Scientist: How does a small helical binder grip a site that mixes greasy side chains with charges and exposed backbone? Our target is the UPF0311 protein MSMEG_5035, from Actinomycetota, and the binder has 64 residues.

Target sequence: MITTTLVGIDAVPAFEHLLDIRIAFTDVHIFNTPTGMRLTYVIDHGRCVGPRIAADVLPGGGDWVVFGSDRVARLDVRATLRTDDGALIHLTNTGRVQMDKQASDRLMAGELIGHEQMHARSSPLFETDDERYRWLNATHTVALHQLSLSEVQYRVFAVR

Starting binder: MTRAERRLILIVLGYEFGVPDDEETVSEIISAINRSKRGELTEEQAERHAKRFRRKLEEYRRRQ

Colleague: It has to cover the nonpolar surface without stranding polar groups. Its first helix lies across hydrophobic target residues, including Met37, Phe67 and Met108. The second makes polar contacts from target Asp27 to Asn32, and the third meets the target helix bearing Lys101 and Asp105. All structures and binding outcomes here are computed, not measured. Each round mutates the parent, the best design so far, which is replaced only when a variant beats it.

Scientist: The first round is M1G/L13R/V19T. Binder Met1 grazes the target, Leu13 rests on target Leu39, Phe67 and Leu107, and Val19 hydrogen-bonds through its backbone to target Arg71. What would you expect for binding?

Colleague: A large predicted weakening, with no reliable pose. Burying arginine's charge among nonpolar residues is a plausible cause, though three mutations share the blame.

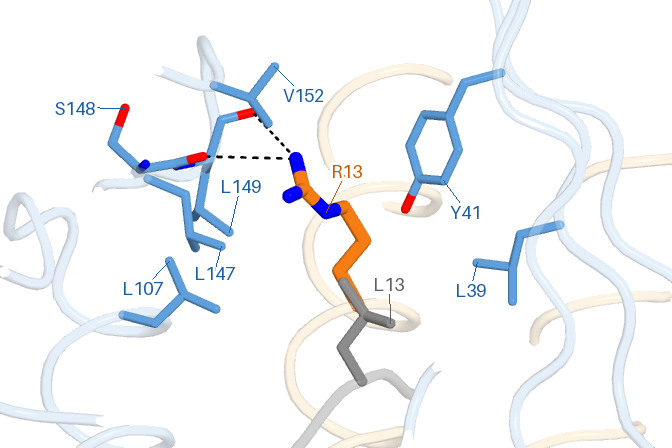
L13R near target Leu39, Tyr41, Leu107 and Leu149, with the old side chain gray, the new one orange and target residues blue. In every panel, a dashed line is a polar contact in that particular model; a bond that most other predictions lack is treated as absent in the text.

Scientist: Is T25L/I30L worse than the parent? In the binder's second helix, Thr25 has no lasting target contact, while Ile30 sits against the target's own Ile30 and Met37.

Colleague: Yes, it is predicted to be far worse, and its placement is uncertain. Leucine branches differently from isoleucine and may fit poorly, but T25L could also contribute.

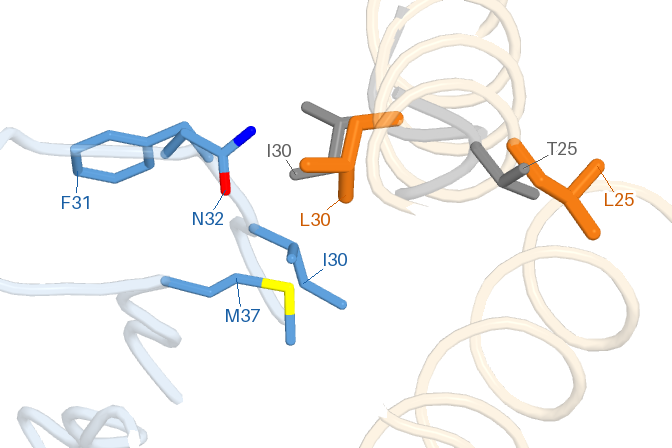
T25L/I30L, with target Ile30, Phe31, Asn32 and Met37.

Scientist: Binder Gly14, in the first helix, only brushes target Ser104. Is G14V an upgrade?

Colleague: No, a sideways move in the predictions. Valine reaches target Ser104 and Met108, but binder residues 11, 12 and 13 each lose a contact, perhaps cancelling the gain.

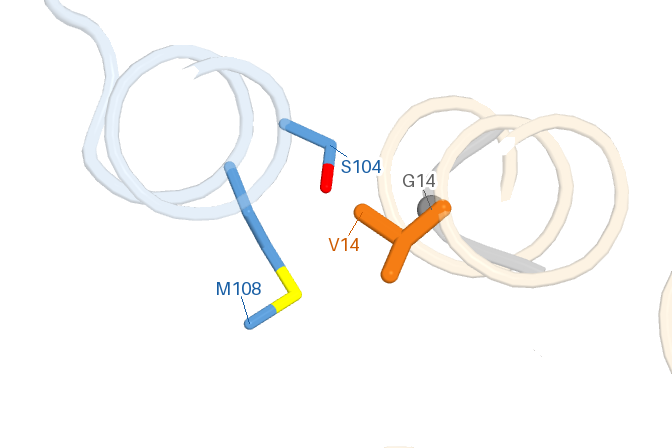
G14V beside target Ser104 and Met108.

Scientist: Binder Met1 skims target Thr26, Asp27, Val28 and Leu149. I claim M1Y and the parent are predicted to bind about equally. True or false?

Colleague: True, as modelled. The ring settles against target Val28 and Leu149, while binder Arg61 loses its packing against target Asp105. Extra bulk on a probably mobile terminus seems to buy little.

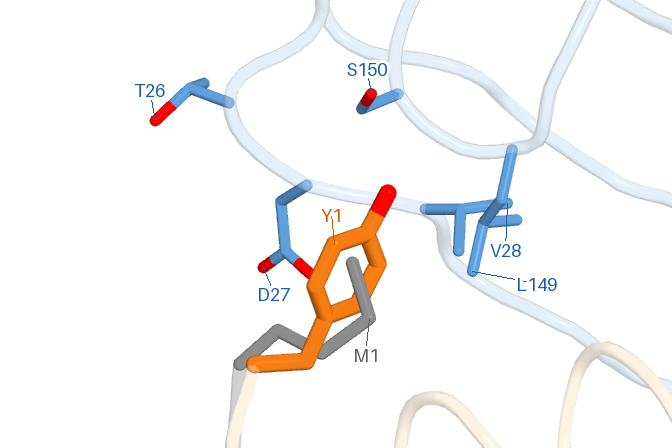
M1Y near target Asp27, Val28 and Leu149.

Scientist: Binder Lys37, in the second helix, forms a salt bridge with target Asp27 and a hydrogen bond to the backbone of target Val28. Is K37S a help, a hindrance or neither?

Colleague: A large predicted hindrance, leaving no dependable pose. Serine is short and uncharged, so it presumably cannot replace either interaction.

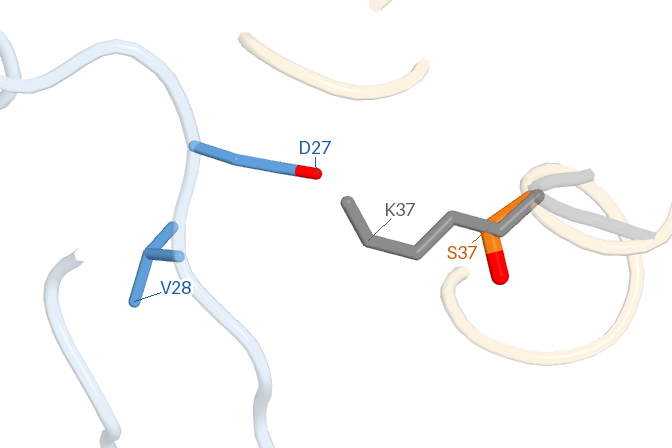
K37S laid onto the parent's pose, with target Asp27 and Val28.

Scientist: In the first helix, binder Ile11 touches target Met108, and binder Val12 touches target Met37. What is the expected outcome of I11Y/V12I?

Colleague: Binding is predicted to be impaired, without a clear pose. Both side chains grow, which may crowd the methionines, but their effects cannot be separated.

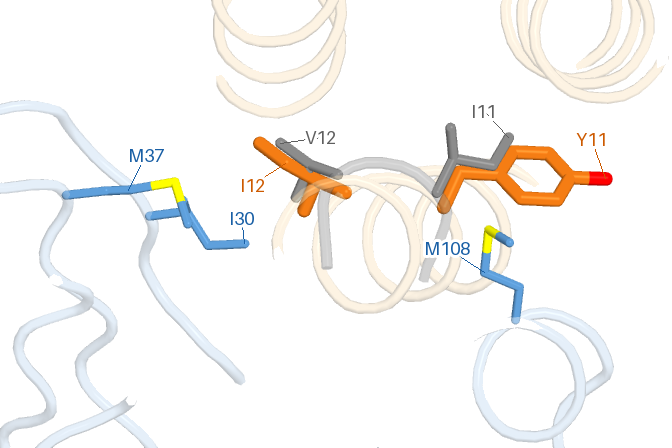
I11Y/V12I, with target Ile30, Met37 and Met108.

Scientist: What would I9R/P20R/K37P do? Binder Ile9 nestles among target Val28, Ile30 and Leu149, Pro20 grazes target Arg71, and Lys37 pairs with target Asp27.

Colleague: It is expected to weaken binding greatly; no convincing pose emerges. Any of them could hurt, since one puts charge on a greasy patch, one brings like charges together, and one swaps a salt bridge for a helix-breaking proline.

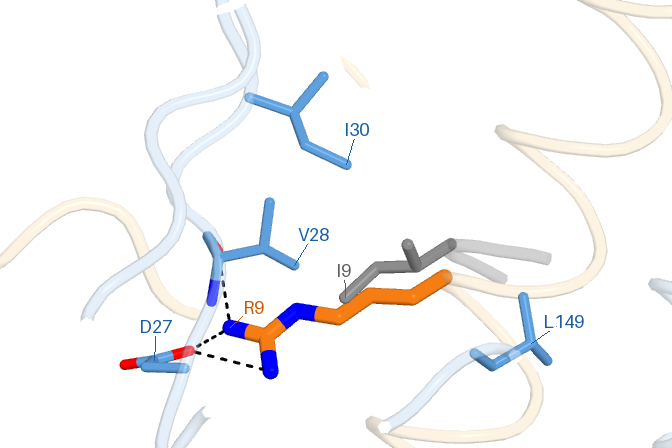
I9R near target Asp27, Val28, Ile30 and Leu149.

Scientist: Back to binder Ile30, against target Ile30 and Met37. Is I30T worse than the parent?

Colleague: Yes, far worse by prediction, with the pose unresolved. Threonine keeps the branching but is smaller and more polar, so this spot probably needs isoleucine's close nonpolar fit.

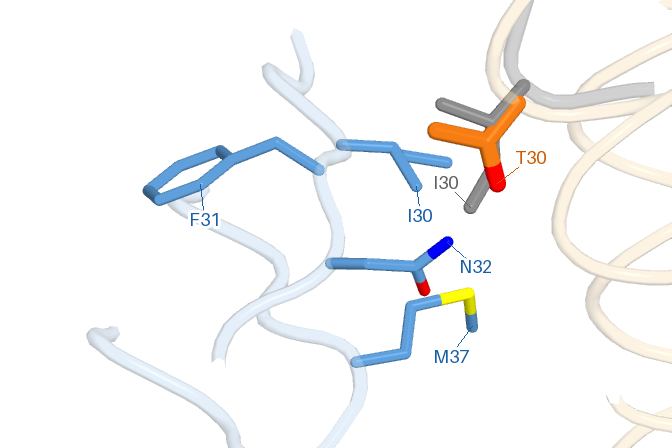
I30T, with target Ile30, Phe31, Asn32 and Met37.

Scientist: One helical turn along, binder Asn34 hydrogen-bonds to the backbone of target Ile30. Is N34Y an upgrade?

Colleague: No, a predicted downgrade, and its position on the target is unclear. A bulky ring probably cannot reproduce the small amide's bond to that strand.

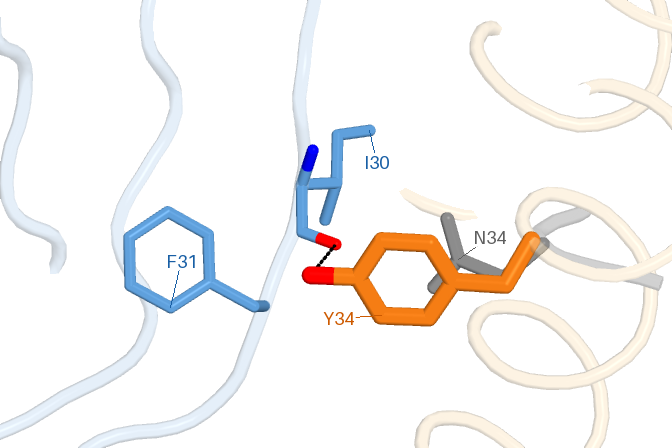
N34Y beside target Ile30 and Phe31.

Scientist: Binder Leu13 lies on target Leu39, Phe67 and Leu107. Suppose I say L13N is expected to bind about as well as the parent. True or false?

Colleague: False; it is predicted to bind worse, with no trustworthy pose. Asparagine is nearly leucine's size and may push its amide into nonpolar surroundings without hydrogen-bond partners.

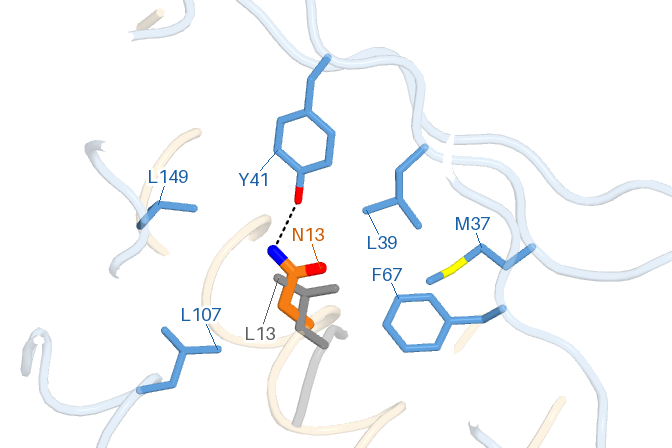
L13N among target Met37, Leu39, Phe67 and Leu107.

Scientist: What is your verdict on I9V, where the binder's isoleucine touches target Val28, Ile30 and Leu149?

Colleague: A predicted help, so it becomes the parent. Valine keeps all those partners, and binder Met1 now rests on target Val28. The smaller side chain may let the helix settle, though the contacts explain little.

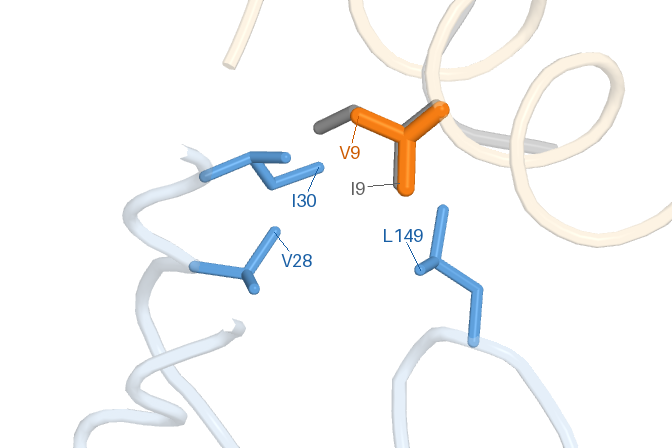
I9V, with target Val28, Ile30 and Leu149.

Scientist: In the third helix, binder Arg61 lies against target Lys101, hydrogen-bonds to Ser104 and forms a salt bridge with Asp105. Give me the expected outcome of R61Y.

Colleague: A predicted improvement, and it joins I9V in the parent. Tyrosine retains only the packing on target Lys101, while binder Ile11 and Leu13 each lose a contact. Perhaps a neutral ring suits that lysine better than another positive charge; the contacts alone do not explain the gain.

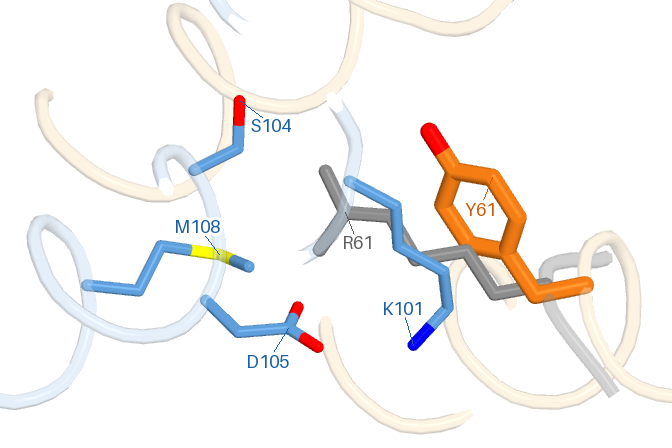
R61Y near target Lys101, Ser104, Asp105 and Met108.

Scientist: Binder Val9 touches target Val28, Ile30 and Leu149, and Gly14 brushes target Ser104. What would you expect of V9I/G14A?

Colleague: Stronger predicted binding, so the parent now carries G14A/R61Y, with Ile9 restored. Isoleucine keeps the same partners, and alanine reaches target Met108. Alanine also favors a helix more than glycine or valine does, which may help, though G14A is not tested alone.

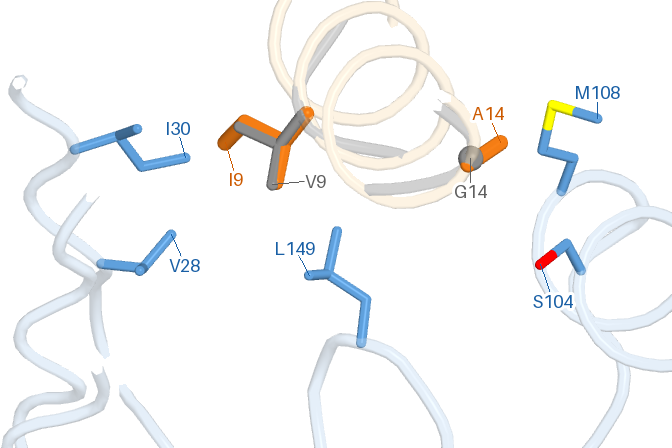
V9I/G14A, with target Val28, Ile30, Ser104, Met108 and Leu149.

Scientist: Is M1L/A14E/K37M worse than this parent? Binder Met1 touches target Leu149, Ala14 touches target Met108, and Lys37 pairs with target Asp27.

Colleague: Yes, far worse in the predictions, which cannot place it reliably. Losing lysine's charge fits the K37S result, but glutamate beside target Met108 could also be costly.

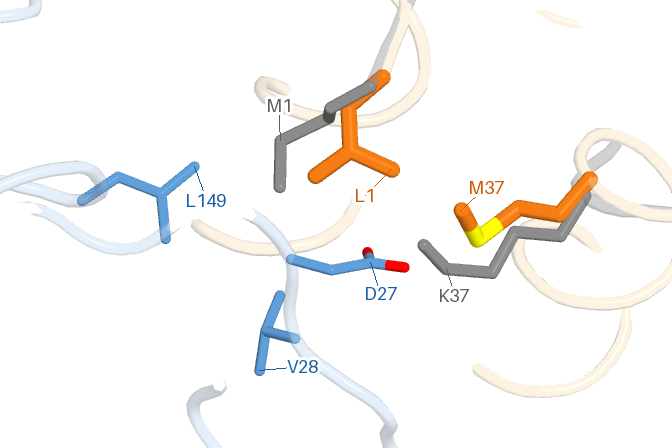
M1L and K37M laid onto the parent's pose, with target Asp27, Val28 and Leu149.

Scientist: Binder Leu10 contacts target Leu107, Met108 and Leu149; binder Ile30 contacts target Ile30, Phe31 and Met37; and binder Tyr61 contacts target Lys101. Is L10T/I30T/Y61R an upgrade?

Colleague: No, a steep predicted downgrade, lacking a credible pose. I30T alone is very damaging, and Y61R undoes an earlier gain, so we learn little about L10T.

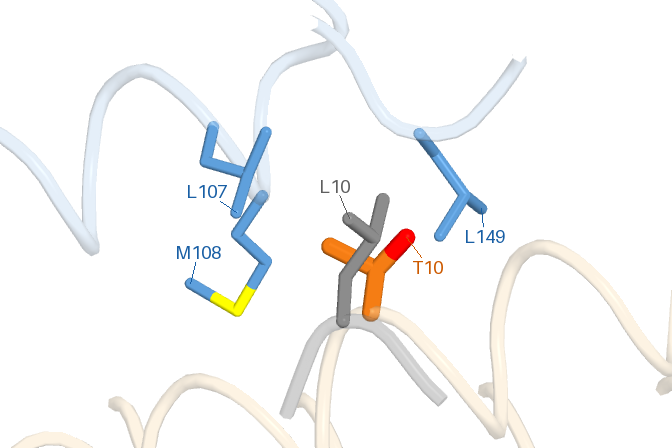
L10T near target Leu107, Met108 and Leu149.

Scientist: Gly18, in a binder loop, has no persistent contact, and Tyr61 leans on target Lys101. My claim is that G18H/Y61W matches the parent. True or false?

Colleague: True, they are predicted to bind about equally, so neither mutation is kept. Histidine hydrogen-bonds to target Ser104 and the backbone of Asp100, while tryptophan stays on Lys101. The new bonds may only repay the cost of displacing water.

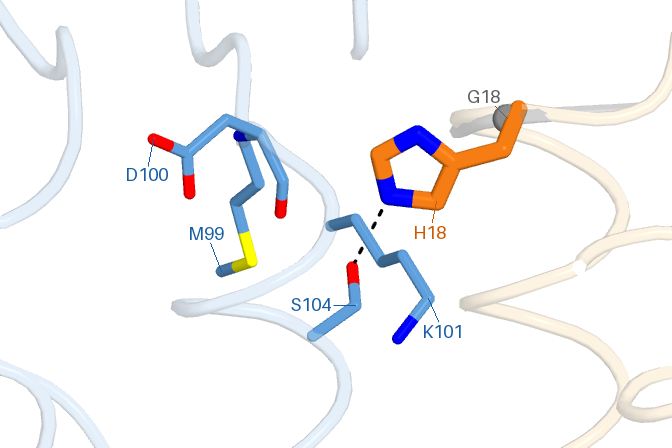
G18H beside target Met99, Asp100, Lys101 and Ser104.

Scientist: Does S27L/I30F/Y61W help, hinder or neither? Binder Ser27 hydrogen-bonds to target Asn32, binder Ile30 meets target Ile30, Phe31 and Met37, and Tyr61 meets target Lys101.

Colleague: It is predicted to hinder greatly, with no settled pose. Tryptophan is tolerated in the previous round, so I suspect the lost hydrogen bond or an oversized ring at position 30.

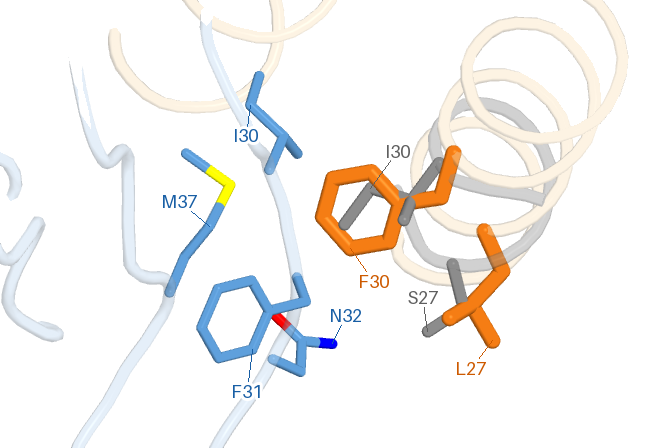
S27L/I30F, with target Ile30, Phe31, Asn32 and Met37.

Scientist: Binder Leu10 touches target Leu107, Met108 and Leu149. Glu16 lies on target Met37 and Phe67 and holds Arg71 by a salt bridge and a backbone hydrogen bond. Tyr61 touches target Lys101. What is the outlook for L10A/E16A/Y61W?

Colleague: Binding is predicted to improve, and all three enter the parent. Both alanines keep their nonpolar partners, though the bonds to target Arg71 go. Tryptophan now spreads over target Lys101, Ser104, Asp105 and Met108. Smaller side chains may let the binder sit closer, but no single mutation can be credited.

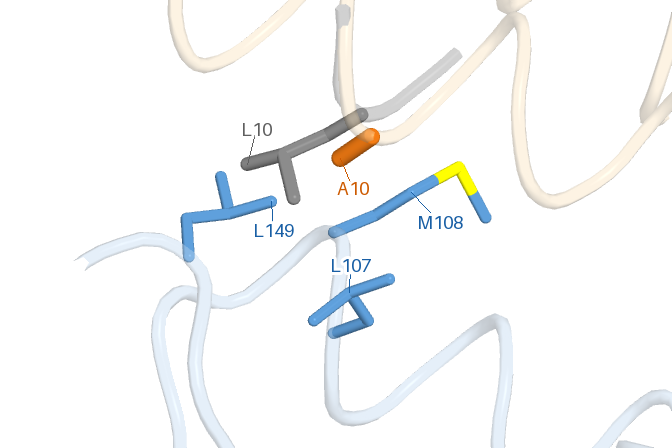
L10A, with target Leu107, Met108 and Leu149.

Scientist: In the first helix, binder Arg6 grazes target Leu149, Arg7 has no stable contact, and Leu13 lies on target Leu39, Phe67 and Leu107. What would R6K/R7L/L13S do?

Colleague: It is expected to strengthen binding, making it the new parent. Lys6 rests on target Leu149 and Leu7 on Met108, which binder Ala10 and Ala14 no longer touch. Binder Ala16 regains the backbone bond to target Arg71. Ser13 makes only faint contact, so it may be small enough to avoid the burial suspected for asparagine, or the other mutations may outweigh its cost.

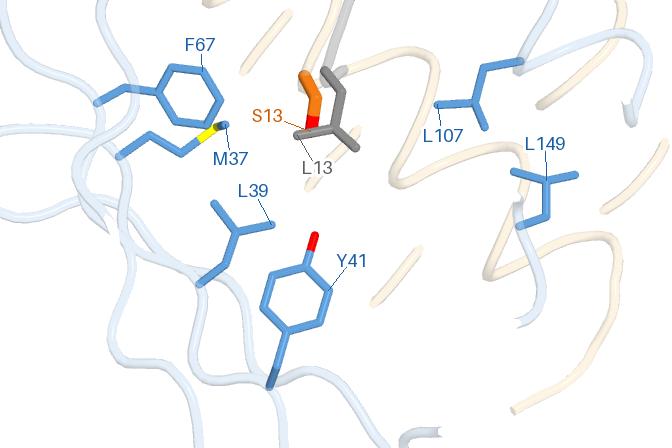
L13S among target Met37, Leu39, Phe67 and Leu107.

Scientist: Which design is best overall?

Colleague: That one, carrying R6K/R7L/L10A/L13S/G14A/E16A/R61W. It is predicted to bind far better than the start, with a confidently modelled interface.

Final binder: MTRAEKLLIAIVSAYAFGVPDDEETVSEIISAINRSKRGELTEEQAERHAKRFRRKLEEYWRRQ

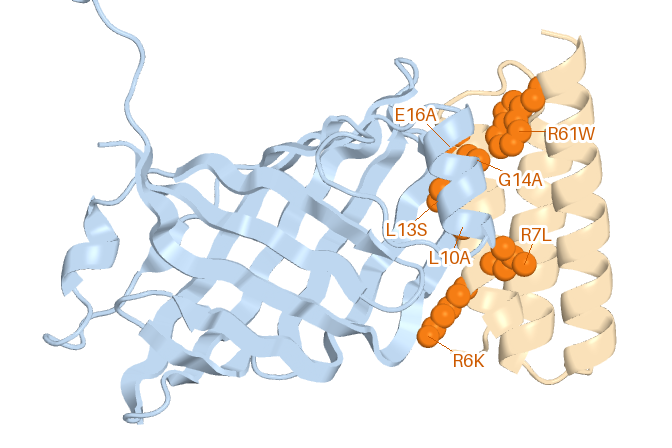
The final complex, with the target pale blue, the binder pale orange and side chains that differ from the start as orange spheres.

Scientist: So what does this target want from a binder?

Colleague: The predictions favor a precise fit along the second helix: binder Ile30 against target Ile30 and Met37, Asn34 bonding to the target backbone, and a positive Lys37 for target Asp27. Every variant that changes one of these fares worse.

In the first helix, they favor isoleucine or valine at 9, by target Val28, and accept small residues at 10, 13, 14 and 16 in the combinations tried. Binder Phe17, never mutated, covers target Phe67, Ala73, Val97 and Met99. Binder Leu7, Ile11 and Leu57 surround target Met108, and Arg54 pairs with target Asp105. Position 61 favors an aromatic ring against target Lys101.

The predictions argue against reshaping position 30, losing the charge at 37, adding bulk at 34 or putting asparagine at 13, and more tentatively against charges at 9, 13 or 14. Extra contacts alone, as at positions 1 and 18, bring no predicted gain.